Nanobody design against a DUF5405 domain-containing protein

Target sequence: MVGEIVIDARYAITLCEPTKFLNRIPNLVLNEIKFTKENERVLAVIAHYPTRVSLVNDLIHHRIYRSGINSISALVEETKRLAELCEKGFKDFHSPNLLPK

Starting nanobody, numbered sequentially along the chain: QVQLVESGGGLVQAGGSLRLSCAASGYTSGIREIGWFRQAPGKEREGVAAMEIKYGEALYADSVKGRFTISRDKGKNTVYLQMDSLKPEDTATYYCAADVWVSEYSSELQWGQGTQVTVSS

Co-folded model of the target and the binder:
Amino acid sequence: MVGEIVIDARYAITLCEPTKFLNRIPNLVLNEIKFTKENERVLAVIAHYPTRVSLVNDLIHHRIYRSGINSISALVEETKRLAELCEKGFKDFHSPNLLPK
Amino acid sequence: QVQLVESGGGLVQAGGSLRLSCAASGYTSGIREIGWFRQAPGKEREGVAAMEIKYGEALYADSVKGRFTISRDKGKNTVYLQMDSLKPEDTATYYCAADVWVSEYSSELQWGQGTQVTVSS
Repeated sequence: MVGEIVIDARYAITLCEPTKFLNRIPNLVLNEIKFTKENERVLAVIAHYPTRVSLVNDLIHHRIYRSGINSISALVEETKRLAELCEKGFKDFHSPNLLPK
Repeated sequence: QVQLVESGGGLVQAGGSLRLSCAASGYTSGIREIGWFRQAPGKEREGVAAMEIKYGEALYADSVKGRFTISRDKGKNTVYLQMDSLKPEDTATYYCAADVWVSEYSSELQWGQGTQVTVSS
């Protein structure tokens, strides 16, 4: 893999190779971080995204549906936390030329 | 494997229009992007237009922006290329192509047979 953006303990973003047509920018890959029975860290692919916003939206929905959050204030807090971590991860990425918009 | 069947090529005068069709069958669930390349004699095959399948976004080569429109029939795996305001330099063999996932991180092009488009002055 060309690089990895770790969002938190549950999620990481990776890149797949560019499409073969006109746009030569890699797609983003959303991964769930899991551990094998041998305690080996593995990335389980959730989906592929052509844009940063499409990935961030799905990451937040994936977390919210699985979290058991039962109040609006907890929902707001978790949404904000994840969005801010994604924004920081993209901003801090060492090869911004590889990231889609 | 994906099978791609093209139609709609032909001879047209400069300023005219043609509409190309590409019907995809077989392993279509793996298609990442579908669209068109072209190759004129003595030149490299070049991308013309593409449609990303998941979100439906279209991309165009600068040389065809504003003149060519890619679209699809969502109920069928058919992609169209509407070519308007054709110029002699658009003369080429046009190939439908599908970029198909072969792993979580990579894809490969699969090609149609090609259809000739000739634009006369």

All the structures and effects described here come from computational prediction, assessed at the binding interface, and none is measured.

Candidate 1. The nanobody swaps D99S and Y105L, both in CDR3, are predicted to destabilize the complex. In the starting design, D99 hydrogen-bonds to the backbone of target K20. Y105 lies against target L15, C16 and V29, hydrogen-bonds to T14 and pairs backbones with E17. Serine has less reach than aspartate and leucine lacks tyrosine's hydroxyl, so either could matter, but the new pose is too uncertain to tell. The starting design remains the parent sequence.

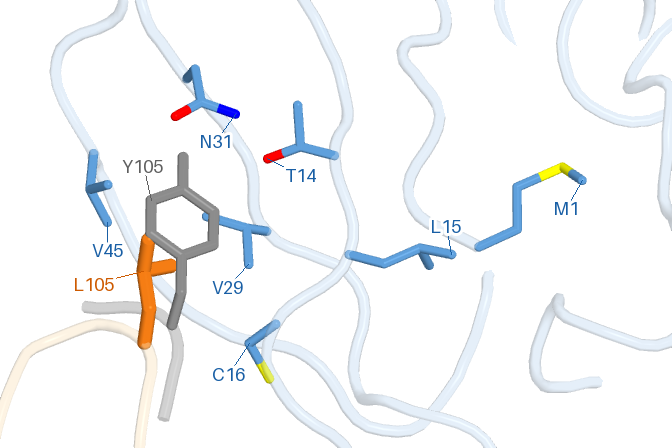
Y105L near target T14, L15, C16 and V29, with the old side chain gray, the new one orange and target residues blue. Throughout, dashed lines are the polar contacts of just the one model drawn; the text follows the consensus of the predictions, so the two can differ.

Candidate 2. Together, R32N, G35K and D99N are expected to reduce affinity sharply. In the parent sequence, R32 of CDR1 hydrogen-bonds to target N27 and the E17 backbone, while G35 just grazes target F21. The variant cannot be placed reliably. Asparagine may be too short to stand in for arginine, and lysine adds bulk and charge beside a hydrophobic ring. These swaps are dropped.

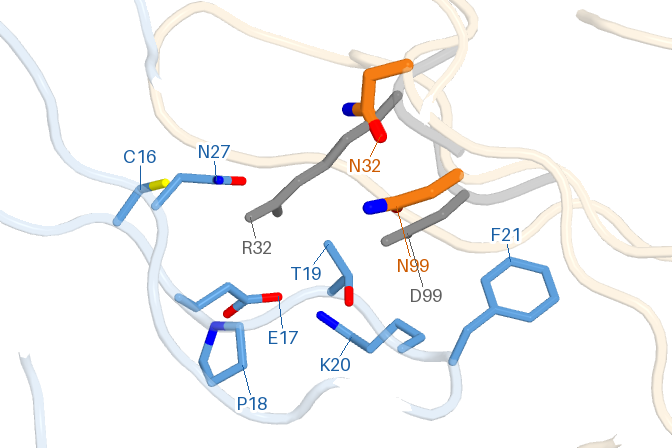
R32N and D99N, overlaid on the parent pose, near target E17, T19, K20 and N27.

Candidate 3. With I34M in CDR1 and Y55V in CDR2, the nanobody is a better predicted binder. Position 34 only brushes target F21, before and after. Y55 rests against target P50 and S54, whereas V55 keeps just P50, and the nanobody's neighboring K54 now meets target Y49. A compact hydrophobic side chain may suit the proline and let the loop settle, although neither swap is tested alone. Both enter the parent sequence.

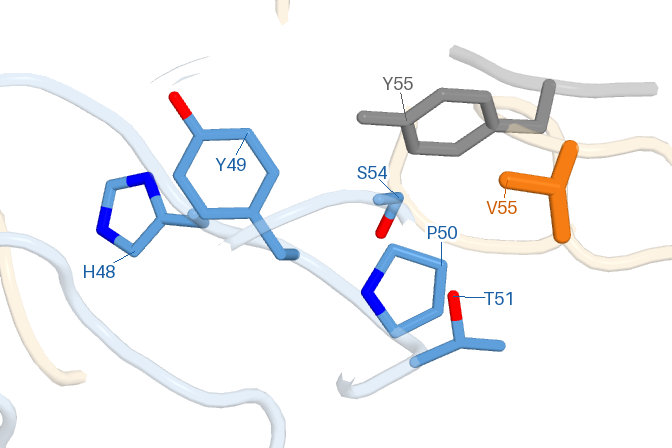
Y55V near target Y49, P50 and S54.

Candidate 4. The CDR3 swaps W101H, E104K and L109F are predicted to be strongly deleterious. In the parent sequence, W101 covers target C16, N27 and H48. E104 lies against target V45 and hydrogen-bonds through its backbone to H48, and L109 touches target K20 and F21. No dependable pose emerges, so the charge reversal at 104 cannot be separated from the size changes at 101 and 109. None is kept.

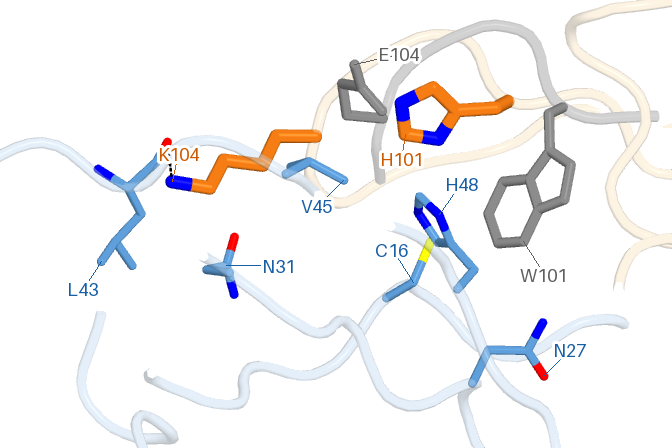
E104K and W101H near target C16, N27, V45 and H48.

Candidate 5. Combining E33V, D99G and S106G is predicted to destabilize the complex severely. The parent's E33 sits against target T19 and F21, D99 bonds to the target K20 backbone, and S106 touches target E17. The new contacts are uncertain. The swaps remove acidic groups around the target's T19–F21 loop, and the glycines may also make CDR3 more costly to order. The parent sequence stands.

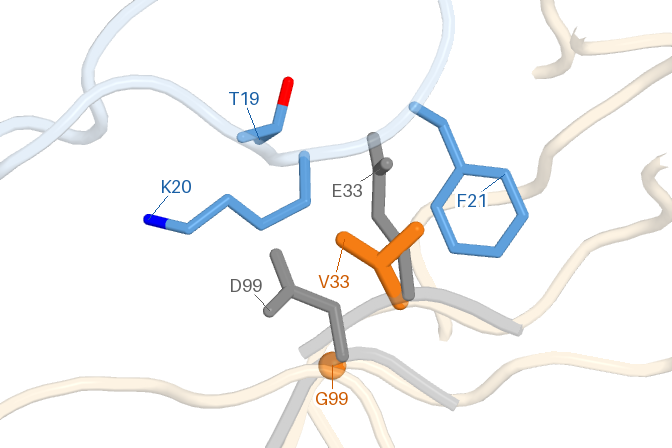
E33V and D99G, overlaid on the parent pose, near target T19, K20 and F21.

Candidate 6. The CDR3 swaps W101L, Y105M and S106K are expected to enhance affinity. L101 keeps target H48 but gives up C16 and N27. M105 sheds tyrosine's side-chain contacts, including those with target L15, C16 and V29, yet preserves the backbone pairing with E17. K106 touches target E17 as serine did, and its positive charge may suit that glutamate, though no salt bridge appears. Elsewhere, nanobody R32 gains a hydrogen bond to the target P18 backbone and closer contact with N27, while D99 loses some contact with target K20. Slimmer CDR3 side chains may let R32 seat better, but the credit belongs to the set, which is carried forward whole.

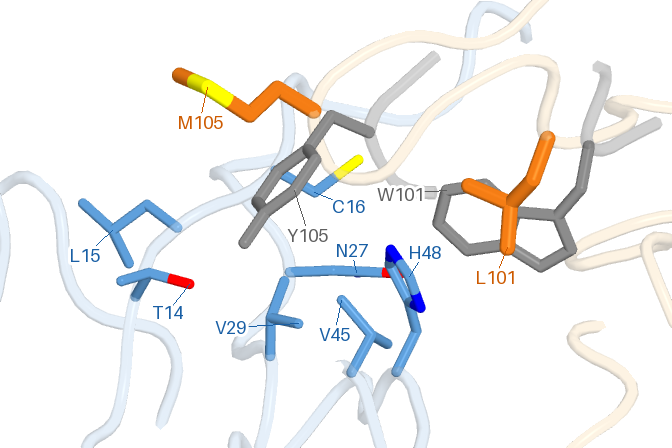
Y105M and W101L near target L15, C16, V29 and H48.

Candidate 7. Introducing R32K, E104D and K106S gives a far poorer predicted binder, with no trustworthy pose. The parent's R32 bonds to target N27 and the backbones of E17 and P18. Lysine keeps the charge but lacks the broad guanidinium group that can bridge several acceptors. Aspartate also shortens the side chain beside target V45, and serine removes the charge beside E17. The swaps are discarded.

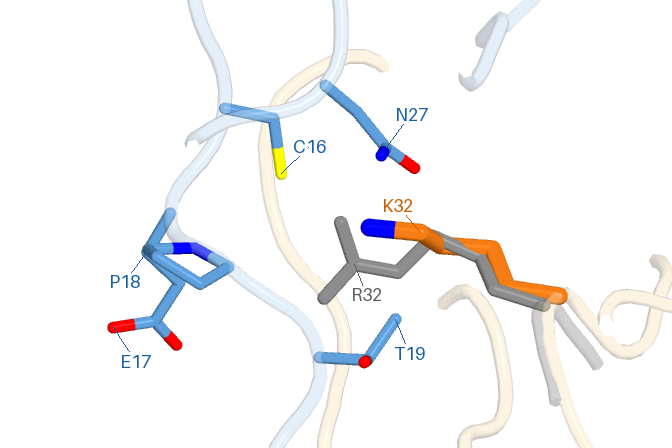
R32K, overlaid on the parent pose, near target E17, P18, T19 and N27.

Candidate 8. For R32K with L101W and M105Y, a large reduction in affinity is expected. The latter swaps restore the aromatic residues that faced target H48 and C16 in earlier parents. Since those parents tolerated them, suspicion falls on losing R32's hydrogen bonds, although the aromatics may also combine badly with nanobody K106. The pose is too doubtful to decide, and the parent sequence is retained.

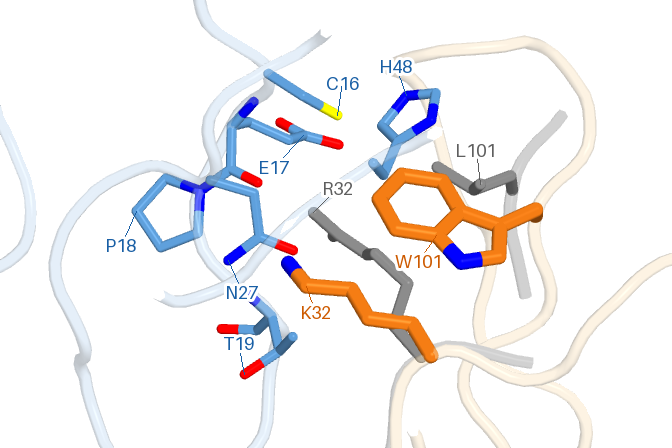
R32K and L101W, overlaid on the parent pose, near target E17, P18, N27 and H48.

Candidate 9. M34V, together with E57W and L59T in CDR2, is predicted to be highly deleterious. Position 34 still only skims target F21. W57 trades a salt bridge with target R24 for contact with I25 and P50, and T59 leaves R24 to touch L22 and hydrogen-bond to N23. Nanobody S29 and I31 gain backbone bonds to target H48, while E104 loses its own and R32 loses its bond to target P18. The new contacts apparently do not repay the lost ones, so the swaps are set aside.

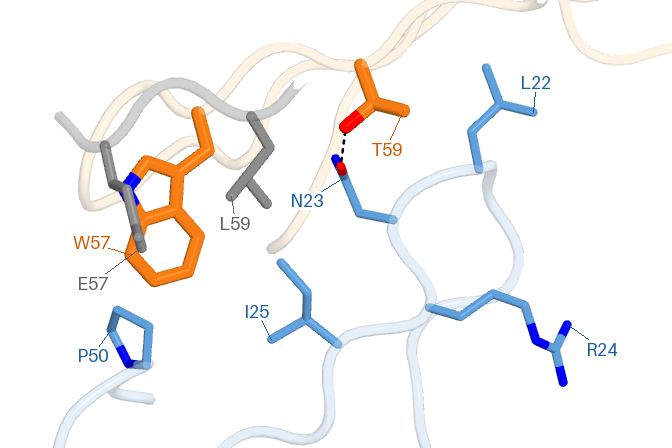
E57W and L59T near target L22, N23, R24, I25 and P50.

Candidate 10. The pair R32K and L109E is predicted to destabilize the complex greatly. Besides giving up the arginine at target E17 and P18, it puts a carboxylate where leucine lies against target K20 and F21. Glutamate could in principle pair with that lysine, but it is a poor partner for a phenyl ring. The resulting arrangement is unresolved, and neither swap is adopted.

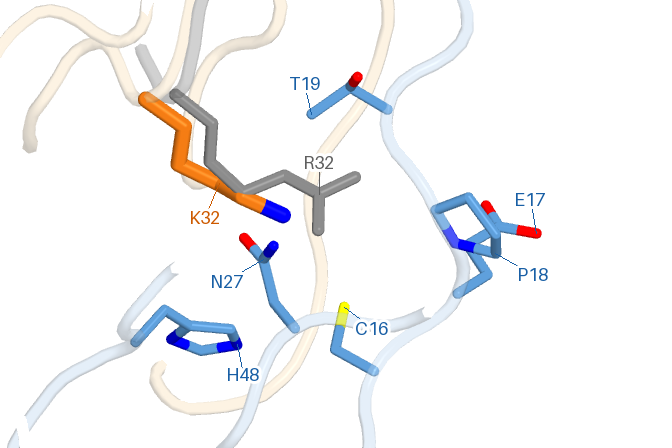
R32K, overlaid on the parent pose, near target E17, P18, N27 and H48.

Candidate 11. Changing CDR2 by E52D, V55T and L59Y is expected to reduce affinity markedly. In the parent sequence, E52 and V55 both touch target P50, and L59 lies along target R24. Shortening one proline contact and making the other polar could loosen this patch, and tyrosine may crowd the arginine. Without a reliable pose these remain guesses, and the parent sequence stays.

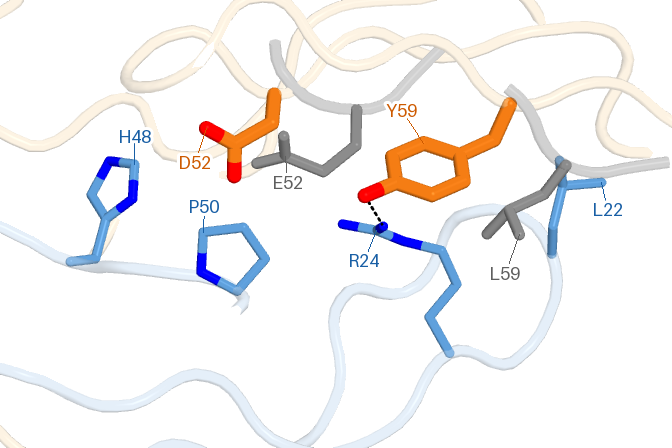
L59Y and E52D near target L22, R24 and P50.

Candidate 12. The variant with E33V, A98L and K106R is a much poorer predicted binder. E33 in this parent hydrogen-bonds to target T19 and forms a salt bridge with R24, and valine can do neither. Leucine enlarges a position at the fringe of target F21, while arginine conserves the charge beside target E17. Losing E33 is a plausible cause, though the variant's placement is uncertain. All are dropped.

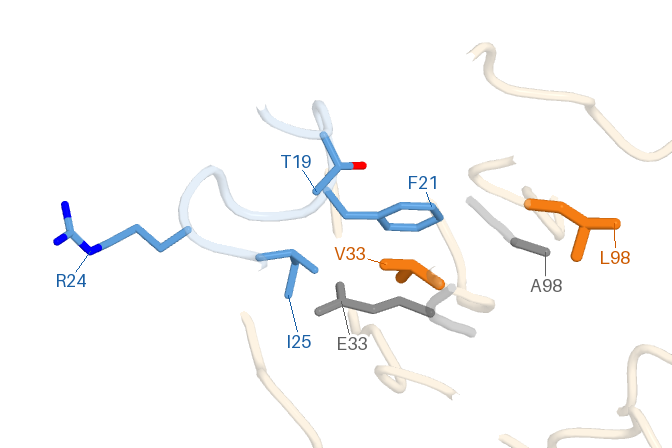
E33V and A98L near target T19, F21 and R24.

Candidate 13. A strongly deleterious effect is predicted for E33F, G35L and A98Y. The parent has glutamate or very small residues at these positions, all near target F21. Surrounding that ring with large hydrophobic groups might seem attractive, but it sacrifices E33's polar bonds and may fill the space the ring needs. No convincing pose results, and the parent sequence is unchanged.

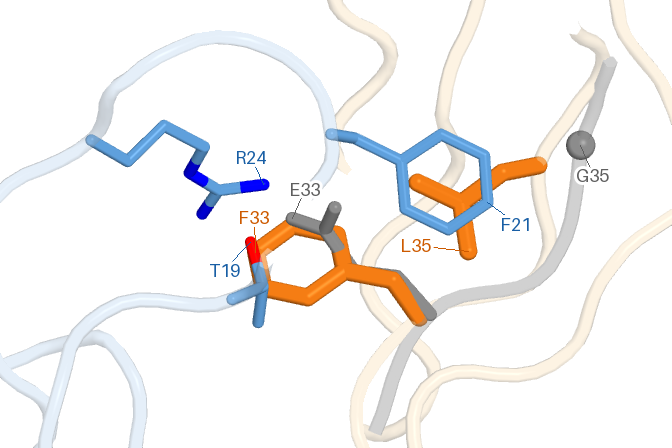
E33F and G35L, overlaid on the parent pose, near target T19, F21 and R24.

Candidate 14. L101F and E104Y are predicted to destabilize the complex substantially. Both parent residues meet target H48, L101 by simple contact and E104 through its backbone, and E104 also touches V45. Earlier parents accommodated tryptophan at 101, so a ring there is not excluded. Tyrosine at 104 may be the harder fit, but the new contacts cannot be read with confidence. Neither is kept.

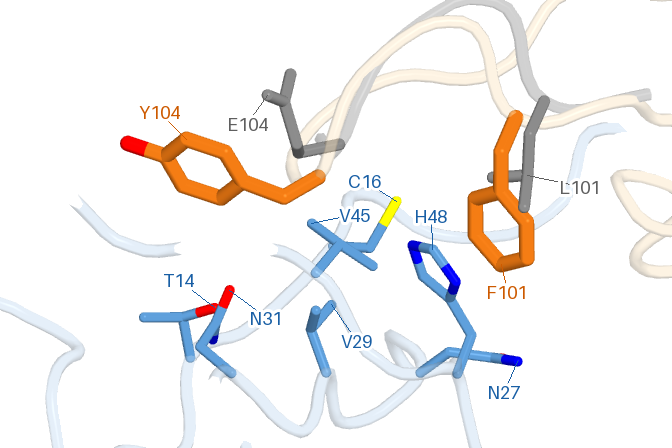
E104Y and L101F near target C16, V45 and H48.

Candidate 15. With M34I and E52R, expected affinity falls steeply. Position 34 remains marginal to target F21, but the pose shifts: R52 leaves target P50 and bonds to the backbones of E17 and P18. Nanobody R32 loses those same bonds and its contact with target T19, forming a salt bridge with E17 instead, and nanobody E57 gains a bond to target H48. The new arginine appears to displace R32 and draw the binder into a less favorable orientation. The parent sequence is kept.

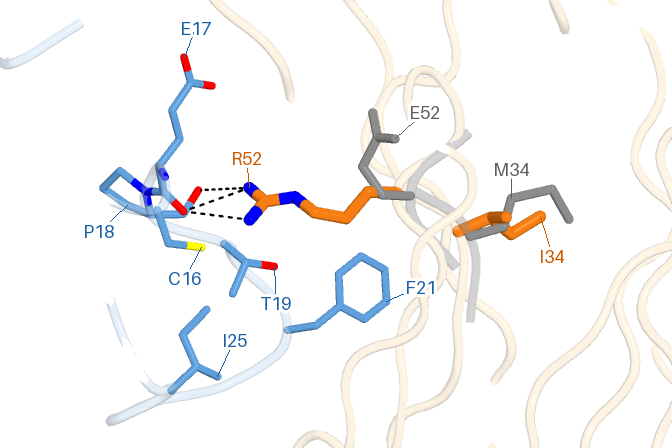
E52R and M34I, with the parent overlaid on the new pose, near target E17, P18, T19 and F21.

Candidate 16. The set G35M, A50D and E104V is predicted to be very deleterious. G35 and A50 border target F21, so the swaps bring bulk and a possibly buried charge to that ring. Valine also replaces the glutamate beside target V45 and H48, and its branching could disturb the backbone bond there. The pose is indeterminate, and none is carried forward.

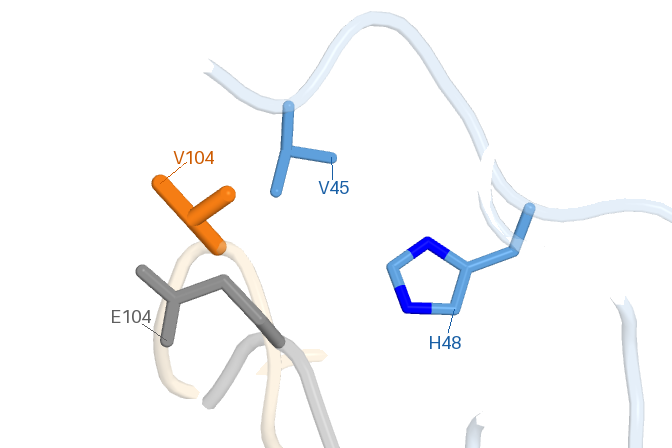
E104V, overlaid on the parent pose, near target V45 and H48.

Candidate 17. R32K paired with A98V yields a considerably poorer predicted binder that cannot be positioned with confidence. A98 makes only slight contact with target F21, though valine could crowd its surroundings. Every candidate containing R32K fares badly despite different partners, which suggests that charge alone cannot replace arginine's bonds to target E17, P18 and N27. Both swaps are dropped.

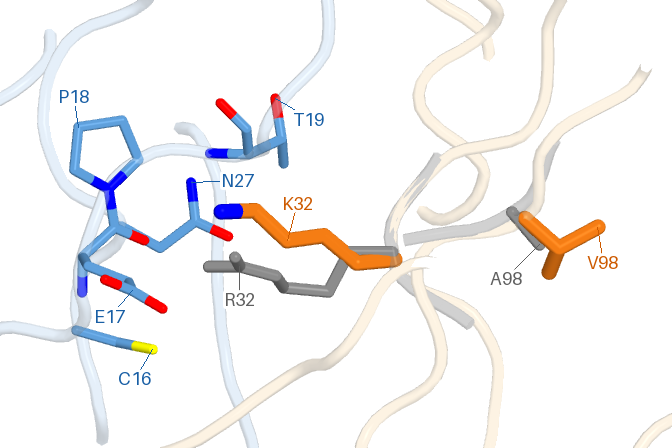
R32K and A98V, overlaid on the parent pose, near target E17, P18, T19 and N27.

Candidate 18. R32Y and A50I are expected to reduce affinity drastically. Tyrosine's hydroxyl is unlikely to reproduce R32's bonds along the target E17–P18 backbone, and isoleucine needs more room than alanine against target F21. The model offers no firm pose to distinguish these explanations, and the parent sequence holds.

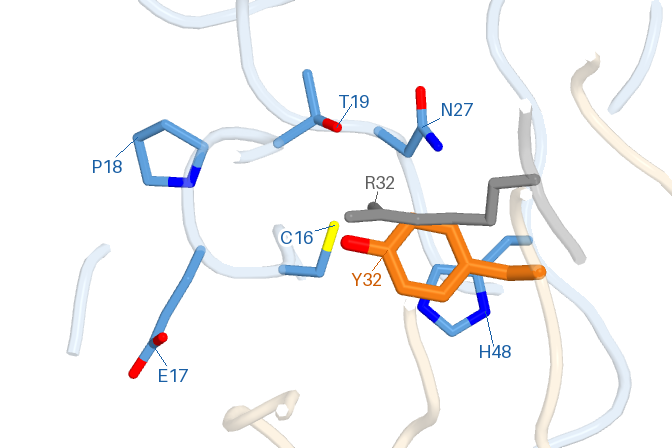
R32Y near target E17, P18, T19 and N27.

Candidate 19. The swaps A50V and A97M are predicted to destabilize the complex heavily. Both alanines touch target F21 in the parent sequence. Their replacements are also hydrophobic, so overfilling the space around the ring is a likelier explanation than polarity, although the pose is again uncertain. Neither is retained.

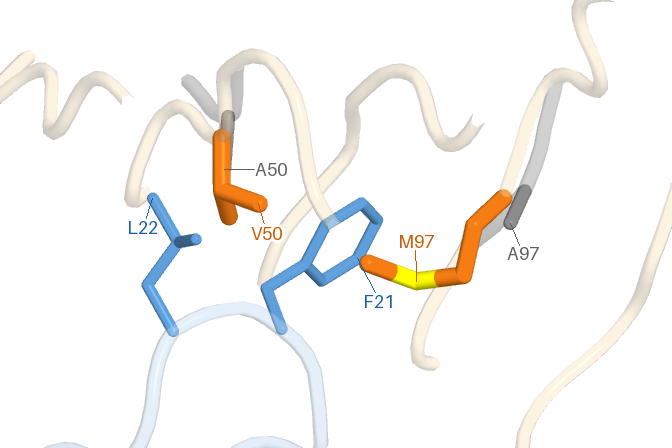
A50V and A97M, overlaid on the parent pose, near target F21 and L22.

The best design overall is candidate 6, which carries I34M, Y55V, W101L, Y105M and S106K. It is a far better predicted binder than the starting nanobody, and its interface is modelled with moderate confidence.

Final sequence: QVQLVESGGGLVQAGGSLRLSCAASGYTSGIREMGWFRQAPGKEREGVAAMEIKVGEALYADSVKGRFTISRDKGKNTVYLQMDSLKPEDTATYYCAADVLVSEMKSELQWGQGTQVTVSS

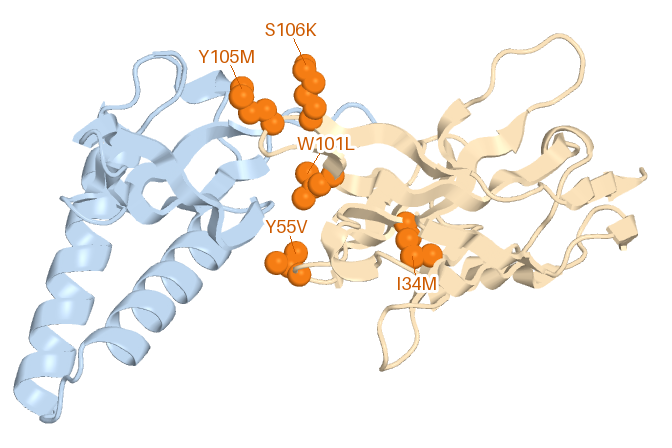
The final complex, with the target pale blue, the nanobody pale orange and side chains that differ from the start as orange spheres.

Because swaps always come in groups, what this target wants must be inferred from patterns. The predictions favor a binder that grips the target's loop from E17 to R24. Target F21 is enclosed by nanobody E33, F37, A50, A97 and L109, with G35 and A98 at the rim. The favored arrangement keeps 35, 50, 97 and 98 small and 109 hydrophobic, avoiding added bulk or charge around the ring.

Along that loop, the predictions favor arginine at 32 for target E17, P18 and N27, glutamates at 33 and 57 for target R24, and aspartate at 99 for the target K20 backbone. The backbones of nanobody 105 and 107 also bond to target E17, with lysine at 106 alongside.

At the edges, the favored design has E52 and a compact V55 against target P50, and L101 and E104 beside target H48. Large aromatics appear dispensable at 55, 101 and 105. The predictions argue against replacing R32, even with lysine, adding a competing arginine at 52, or trading the salt bridges to target R24 for hydrophobic contact.